# Antibody variants against a DsrE/DsrF-like family protein

The target is a DsrE/DsrF-like family protein from Eubacteriales: MKVILHVNEKDRWDMAIGNIHNLLKLDPELIIEMLVHGEAIVNLEEKVSKSLGIYDDLEELSKKGVKFAACNNTMQKMKIDKNEMCDFVTVVPAGVMELIKKQNEGYSYVKP

Starting Fv, with heavy (H:) and light (L:) chains each numbered sequentially: VH: QITLKESGPTLVKPTQTLTLTCTFSGFSEDPDYLIFSWIRQPPGKALEWLASILYLDYKSYNPSLKSRLTVTKDTSKNQVVLTMTNMDPVDTATYYCARLERRGLDYWGQGTLVTVSS VL: DIQMTQSPSSLSTSVGDRVTITCRASQDIQKSLAWYQQKPGKAPKLLIYDATKLQSGVASRFSGSGSGTDFTFTISSLQPEDVATYFCQQFYGYLITFGQGTKLEIK

The predicted pose of the binder on its target:
């Protein structure tokens, strides 16, 4: 079973992360991607994630196989360079296209 | 050497607008990534959060007070400014600024008492 | 709106005693909880963040535990300098709520 979570609002971040933890408790083999764009994308920057105290949790989830994908169009608009992102973040060309591709690959769509 | 200092009026009349400035110094981090919160404490009562200003000027406000509050950050001046409109005697409190780091408020200013009375 | 209910509201105990203070959140806040000490006339001081992590420079007799909705703050052996009011604070969804406080005194 595969799921893609769609996060574009900072206020939904904690719920989205909680959802991922709960999903992995229910099925440790679940394939999970979190696609981030909009204002929420800054939480995937290394400095921001460490300052907010979320870096260690993101790194742990990444080691468990969770994919964190950042929208390049959003990064360009906000002038965020790839080397400012956490090392485990995957940059995708466009967030909307990533959502379309993954649903075509059989991912379930969740917006927390 | 890390310091936060609140400044502004200590006496305000009802209906007036309060403007408080927090001047910060001594942080080694890029000021654009520093997160600051404003908190108040009425005499003898619990702490109440007012607003936070995050990286890249994202703002968060106490929902019950949101219509009265504005927070801004000017990193060129090392300042965070809180504006609170339509002050009332119930708003009498010590007002603090604090740095938010790893979901905790790890550095606090000394606070400034603001009294609202006619 | 996340409410934080702290208990007890006041506590009087002896030097060397174990002190336990609890906070209950009105909804699941995961580990997004901090504990503060405030002495009269002073700003709060952060003791515990992320529910269980000791802030740098804070004595090891202070500890925190819990997750979800129920959180506990403990002083393993009360010292005279620990007389203060203690507050919990949540930071879930970029909103901050404080508990009402627990005033700690020595008999």
């Amino acid at each position: 079973m595969k799921v893609i979570l769609h996060v574009n609002e900072k206020d939904r971040w904690d719920m989205a992360i909680g959802n991922i933890h709960n999903l992995l408790k229910l099925d440790p083999e679940l394939i999970i991607e979190m696609l981030v764009h909009g204002e929420a994308i800054v939480n995937l920057e290394e400095k921001v994630s460490k300052s907010l105290g979320i870096y260690d949790d993101l790194e742990e989830l990444s080691k468990k196989g969770v994919k964190f994908a950042a929208c390049n169009n959003t990064m360009q608009k906000m002038k965020i360079d790839k080397n400012e992102m956490c090392d485990f973040v995957t940059v995708v060309p466009a967030g909307v296209m990533e959502l379309i591709k993954k649903q075509n690959e059989g991912y379930s769509y969740v917006k927390p | 050497q890390i310091t936060l200092k609140e400044s502004g009026p200590t006496l305000v009349k009802p209906t007036q607008t309060l403007t408080l400035t927090c001047t910060f110094s001594g942080f080694s981090e890029d000021p654009d990534y520093l997160i600051f919160s404003w908190i108040r404490q009425p005499p003898g009562k619990a702490l109440e959060w007012l607003a936070s200003i995050l990286y890249l000027d994202y703002k968060s406000y106490n929902p019950s007070l949101k219509s009265r509050l504005t927070v801004t950050k000017d990193t060129s001046k090392n300042q965070v400014v809180l504006t609170m409109t339509n002050m009332d005697p119930v708003d009498t409190a010590t007002y603090y600024c604090a740095r938010l780091e790893r979901r905790g408020l790890d550095y606090w200013g000394q606070g400034t008492l603001v009294t609202v009375s006619s | 709106d996340i409410q934080m209910t702290q208990s007890p509201s006041s506590l009087s105990t002896s030097v060397g005693d174990r002190v336990t203070i609890t906070c209950r959140a009105s909804q699941d806040i995961q580990k997004s909880l901090a504990w503060y000490q405030q002495k009269p006339g002073k700003a709060p001081k952060l003791l515990i963040y992320d529910a269980t992590k000791l802030q740098s420079g804070v004595a090891s007799r202070f500890s925190g535990s819990g997750s979800g909705t129920d959180f506990t703050f403990t002083i393993s052996s009360l010292q005279p300098e620990d007389v203060a009011t203690y507050f919990c604070q949540q930071f879930y969804g970029y909103l901050i709520t404080f508990g009402q406080g627990t005033k700690l005194e020595i008999k």

All structures and effects on binding described here are inferred by computation, not observed in experiments.

## Round 1: H:Y58E

With the starting design as the reference, what does glutamate do in place of H:Tyr58 in CDR-H2?

Result: H:Y58E ranks far better and becomes the reference. The starting design cannot be placed reliably on the target, whereas H:Glu58 forms a salt bridge with target Lys10, although it also lies near the like-charged Glu39. Either the new charge pair or the removal of a bulky ring could account for the gain.

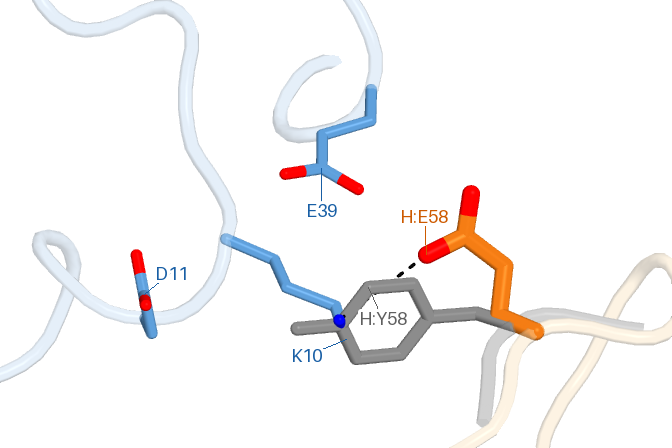
H:Y58E with target Lys10, Asp11 and Glu39, showing the old side chain in gray, the new one in orange and target residues in blue. These views use one predicted model apiece and draw its polar contacts as dashes; the discussion ignores those that don't recur across predictions.

## Round 2: L:Y92W

How does the design fare when L:Tyr92 in CDR-L3 becomes tryptophan?

Result: Predicted affinity increases, and L:Y92W is kept. Tyrosine lies against target Asp14 and hydrogen-bonds to the backbone of Asp14 and Met15; tryptophan retains only the packing. Elsewhere, L:Tyr94 meets target Asp11, and L:Gln30 loses its hydrogen bond to the Asp14 backbone. Packing may matter more here than those polar contacts.

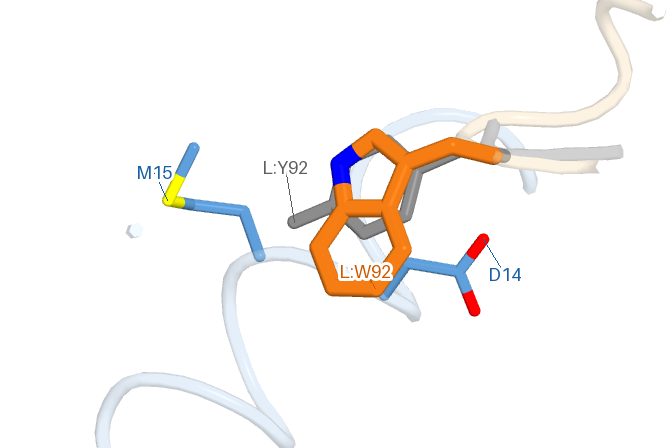
L:Y92W beside target Asp14 and Met15.

## Round 3: H:E58F

What follows from replacing H:Glu58 with phenylalanine?

Result: The modelled interaction gets weaker, so glutamate stays. Phenylalanine still rests on target Lys10 and avoids the like charge of Glu39, but cannot form the salt bridge. H:Ile35 gains contact with target Leu52, while H:Glu101 loses a hydrogen bond to target Ser51. With both tyrosine and phenylalanine trailing glutamate, this site seems ill suited to aromatic rings.

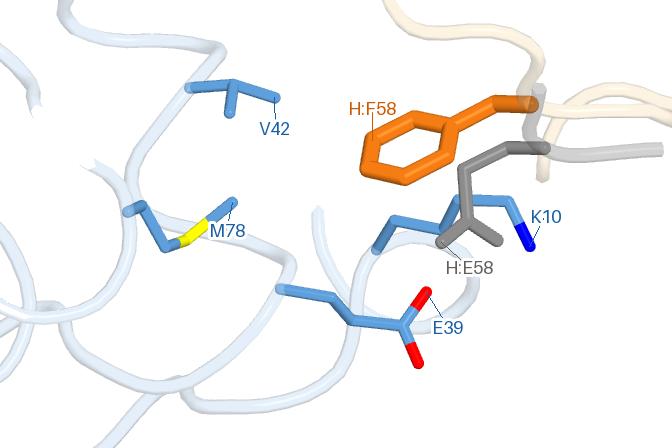
H:E58F among target Lys10, Glu39, Val42 and Met78.

## Round 4: L:Q30R

In CDR-L1, how does arginine compare with L:Gln30?

Result: L:Q30R ranks better and joins the reference. Glutamine only grazes target Ile17, Gly18, His21 and Asp57. Arginine packs against His21, hydrogen-bonds to it and forms a salt bridge with Asp57. Its reach and positive charge probably outweigh the loss of contact between L:Tyr94 and target Asp11.

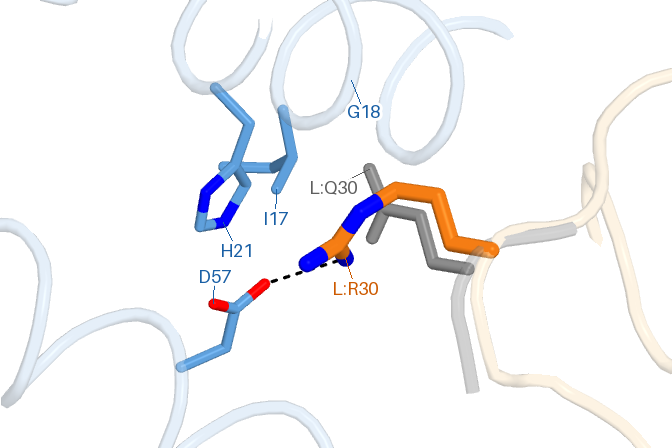
L:Q30R with target Ile17, Gly18, His21 and Asp57.

## Round 5: H:R102Y

What happens when tyrosine replaces H:Arg102 in CDR-H3?

Result: Predicted affinity decreases sharply, and the change is dropped. Both residues make a backbone-to-backbone hydrogen bond with target Ser51 and lie against Gly53. Tyrosine even adds a hydrogen bond to target Asp56, while H:Tyr55 gains contact with target Leu52. The salt bridge from H:Glu58 to target Lys10, absent from the current reference, also returns. These contacts do not explain the loss.

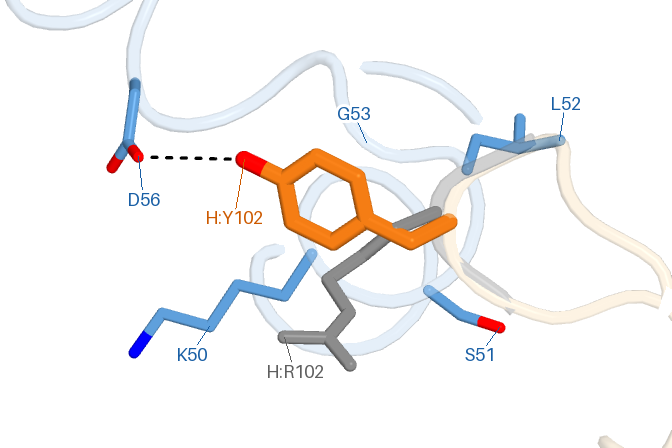
H:R102Y alongside target Lys50, Ser51, Leu52, Gly53 and Asp56.

## Round 6: H:E101Y

Where does the design rank with tyrosine in place of H:Glu101 in CDR-H3?

Result: H:E101Y ranks about level with the reference and is not adopted. Glutamate hydrogen-bonds to target Ser51, whereas tyrosine packs against it. One contact may offset the other, and a negative charge appears unnecessary here.

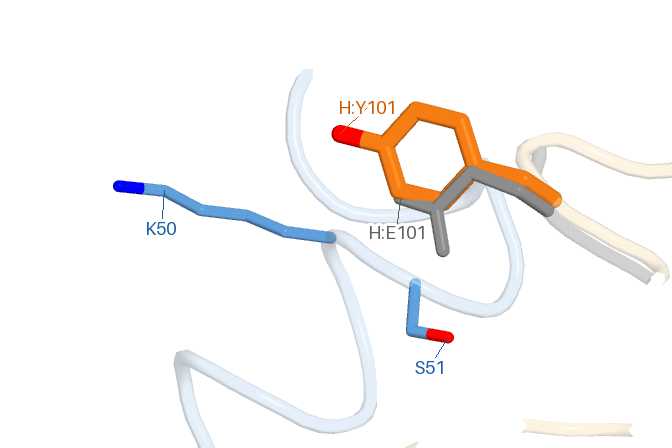
H:E101Y near target Lys50 and Ser51.

## Round 7: H:K59Y

What is the effect of exchanging H:Lys59 in CDR-H2 for tyrosine?

Result: Predicted affinity is essentially unchanged, and lysine stays. Either residue only brushes target Lys10, which suggests that this side chain contributes little. New packing of H:Leu54 against target Lys10 and of L:Tyr94 against target Asp11 brings no net benefit.

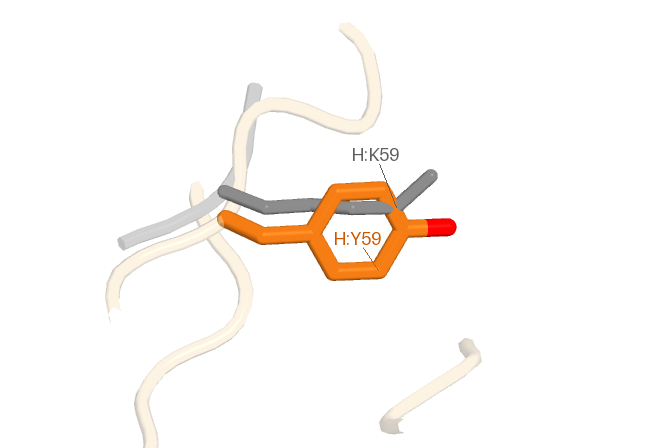
H:K59Y, with no target residue close enough to be drawn.

## Round 8: H:E101D

How does the design respond when H:Glu101 becomes aspartate?

Result: H:E101D ranks far worse and is set aside. Glutamate hydrogen-bonds to target Ser51, but the aspartate variant has no dependable placement on the target at all. The charge is the same and tyrosine is tolerated, so aspartate's shorter reach or its influence on loop shape may be responsible.

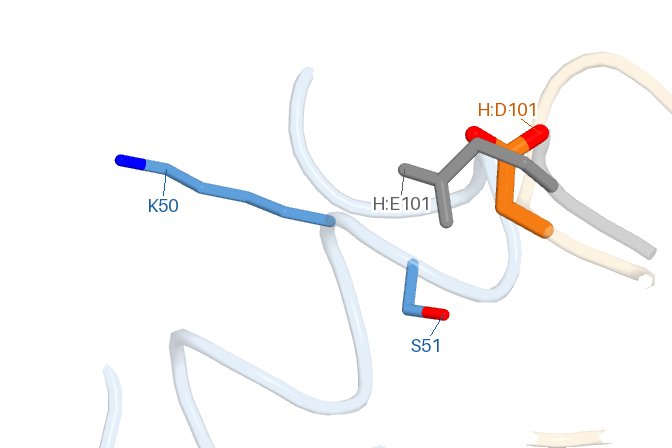
H:E101D laid onto the reference pose, with target Lys50 and Ser51.

## Round 9: L:W92F

How does phenylalanine compare with L:Trp92 in CDR-L3?

Result: The modelled interaction is about as strong as before, and the reference keeps tryptophan. Both rings lie against target Asp14, and phenylalanine also touches Met15. Since the smaller ring does as well, size alone is unlikely to explain tryptophan's advantage over tyrosine. The tyrosine hydroxyl may suit this site poorly despite its hydrogen bonds.

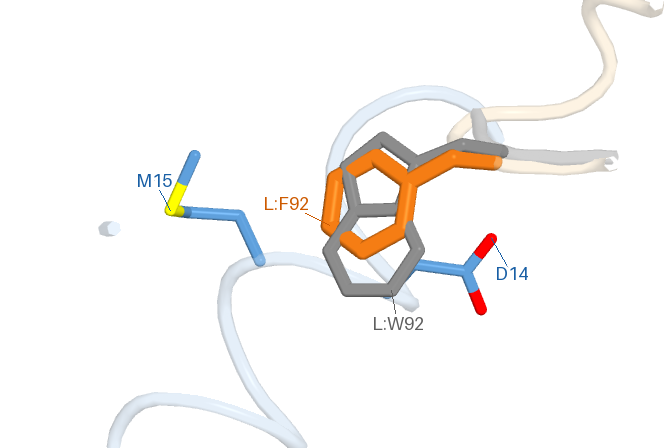
L:W92F beside target Asp14 and Met15.

## Round 10: H:R103P

What does proline do in place of H:Arg103 in CDR-H3?

Result: Predicted affinity decreases greatly, so arginine remains. Arginine forms a salt bridge with target Asp14 and a hydrogen bond to the backbone of Leu52. With proline, the arrangement of the complex becomes uncertain. Its side chain can supply neither interaction, and its rigid ring may also distort the loop.

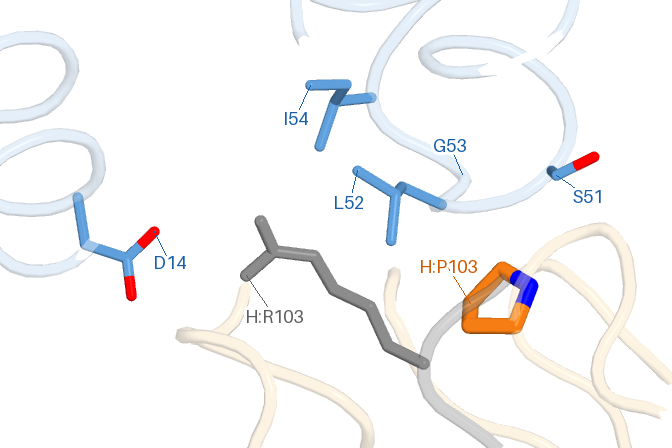
H:R103P with target Asp14, Ser51, Leu52, Gly53 and Ile54.

## Round 11: H:E58I

What happens when H:Glu58 in CDR-H2 becomes isoleucine?

Result: The modelled interaction gets stronger, and H:E58I is carried forward. In the outgoing reference, glutamate sits near the negative charge of target Glu39 without a compensating salt bridge. Isoleucine instead packs against target Lys10, Glu39 and Val42. A compact hydrophobic side chain plausibly relieves the repulsion and fits where aromatic rings do not.

Other contacts shift too. H:Ile35 meets target Leu52, H:Leu56 meets target Ile80, and H:Tyr55 trades target Val42 for Glu45. H:Glu101 loses its hydrogen bond to target Ser51, and L:Phe91 its packing against target Leu52.

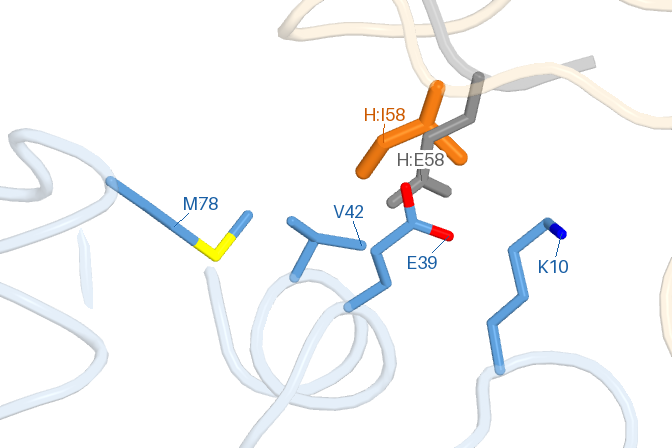
H:E58I among target Lys10, Glu39, Val42 and Met78.

## Round 12: H:L56I

Where does isoleucine rank against H:Leu56 in CDR-H2?

Result: The two rank about the same, and leucine is retained. Leucine nestles against target Met78 and Ile80, while isoleucine makes no consistent contact with the target. H:Tyr55 also loses its packing against target Glu45. These contacts apparently add little to the predicted affinity.

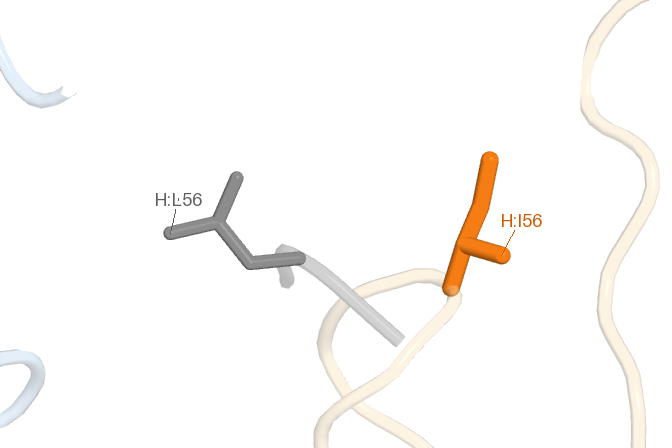
H:L56I with the earlier binder laid onto the new pose, and no target residue near enough to be drawn.

## Round 13: H:R103W

How does the design fare with tryptophan replacing H:Arg103?

Result: H:R103W ranks far worse, leaving the reference as it is. Arginine links target Asp14 to the Leu52 backbone, whereas the variant finds no reliable binding position. Residues as different as proline and tryptophan both cost heavily, which points to arginine's charge and hydrogen bonding as the likely missing features.

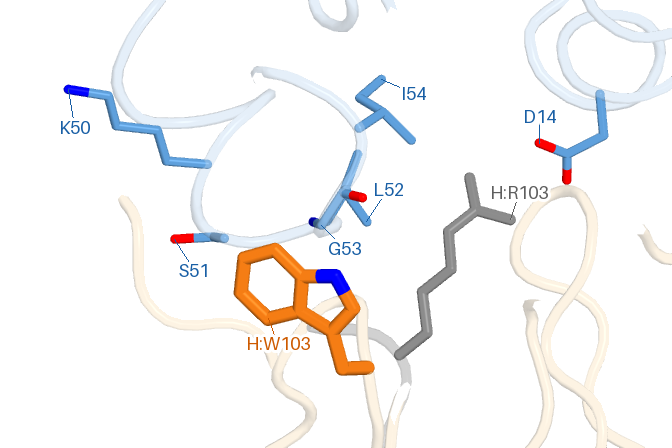
H:R103W laid onto the reference pose, with target Asp14, Lys50, Ser51, Leu52, Gly53 and Ile54.

## Round 14: H:E101D

With H:Ile58 now in the reference, what does aspartate do in place of H:Glu101?

Result: The modelled interaction again gets much weaker, and glutamate stays. As in round 8, the variant cannot be placed with confidence. This time glutamate only skims target Lys50 and Ser51, so a lost hydrogen bond cannot explain both outcomes. An effect on CDR-H3 conformation is more plausible, though the contacts do not establish it.

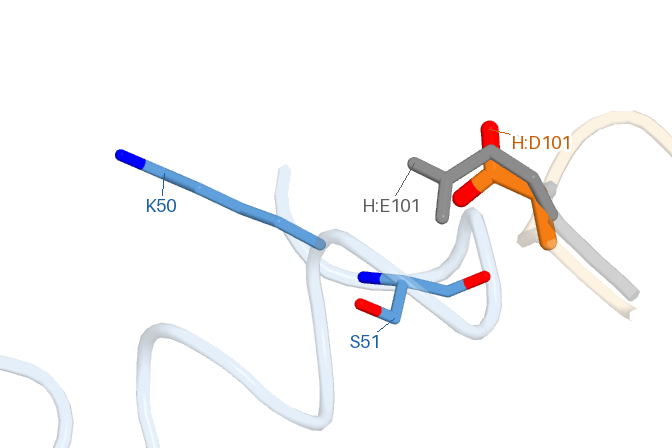
H:E101D overlaid on the reference pose, near target Lys50 and Ser51.

## Round 15: H:Y33K

In CDR-H1, what follows from changing H:Tyr33 to lysine?

Result: Predicted affinity decreases, and the change is not kept. Tyrosine lies against target Lys47 and Val48, while lysine forms salt bridges with target Glu45 and Glu84. H:Glu101 gains packing against target Ser51, and L:Arg30 loses its packing against target His21. The new charge pairs may not repay the lost packing and the cost of stripping water from charged groups.

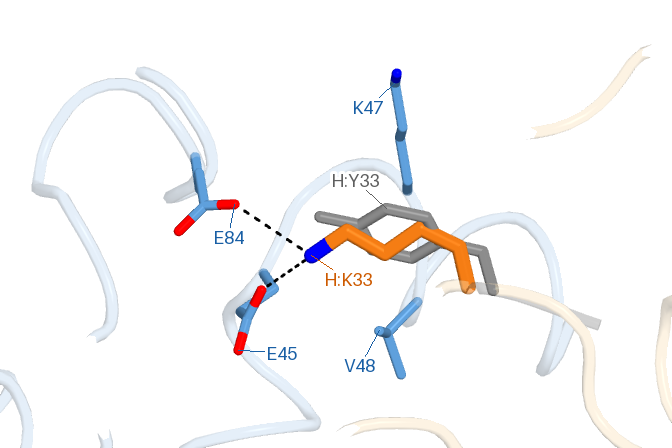
H:Y33K with target Glu45, Lys47, Val48 and Glu84.

## Round 16: H:R102Q

How does glutamine compare with H:Arg102 in CDR-H3?

Result: Predicted affinity holds roughly steady, and the reference stands. Glutamine preserves both the backbone hydrogen bond with target Ser51 and the packing against Gly53. Positive charge therefore seems dispensable, and tyrosine's poor showing may reflect its bulky, rigid ring.

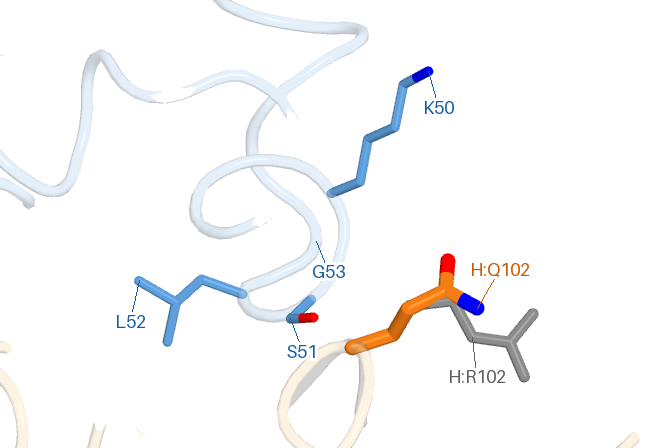
H:R102Q alongside target Lys50, Ser51, Leu52 and Gly53.

## The best-ranked design

The reference from round 11 is the best overall. It carries H:Y58I, L:Q30R and L:Y92W, ranks far better than the start and has a confidently predicted interface.

Its sequence: VH: QITLKESGPTLVKPTQTLTLTCTFSGFSEDPDYLIFSWIRQPPGKALEWLASILYLDIKSYNPSLKSRLTVTKDTSKNQVVLTMTNMDPVDTATYYCARLERRGLDYWGQGTLVTVSS VL: DIQMTQSPSSLSTSVGDRVTITCRASQDIRKSLAWYQQKPGKAPKLLIYDATKLQSGVASRFSGSGSGTDFTFTISSLQPEDVATYFCQQFWGYLITFGQGTKLEIK

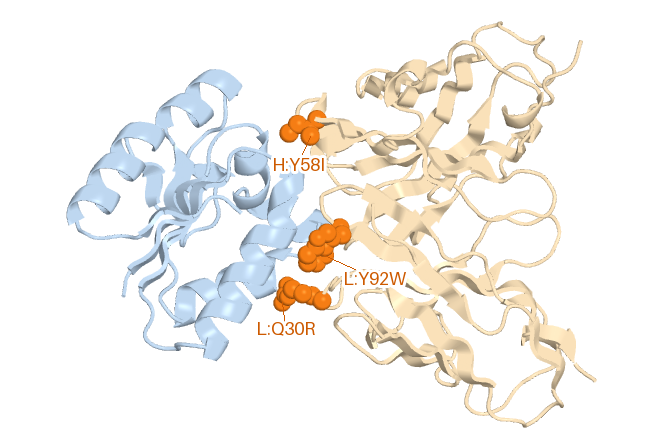
The whole final complex, with the target in pale blue, the binder in pale orange and side chains that differ from the start as orange spheres.

## What this target wants from a binder

The predictions favor arginine at two positions: H:Arg103, which engages target Asp14 and the Leu52 backbone, and L:Arg30, which engages target His21 and Asp57. They also favor a compact hydrophobic residue at H:58 against target Lys10, Glu39 and Val42, tryptophan or phenylalanine at L:92 against target Asp14, and tyrosine over lysine at H:33 against target Lys47 and Val48.

Several untested residues complete the modelled interface. H:Ile35 and L:Tyr94 both meet target Leu52, and L:Tyr94 also contacts Lys10 and Asn43. H:Tyr55 hydrogen-bonds to target Glu45 and Glu84, and the L:Gly93 backbone to target Asp14. There is room for isoleucine at H:56, tyrosine at H:59 or H:101, and glutamine at H:102.

The predictions argue against aromatic rings at H:58, aspartate at H:101, tyrosine at H:102, and proline or tryptophan at H:103. Extra salt bridges or hydrogen bonds do not by themselves raise predicted affinity, and appear most useful where the side chain also packs well.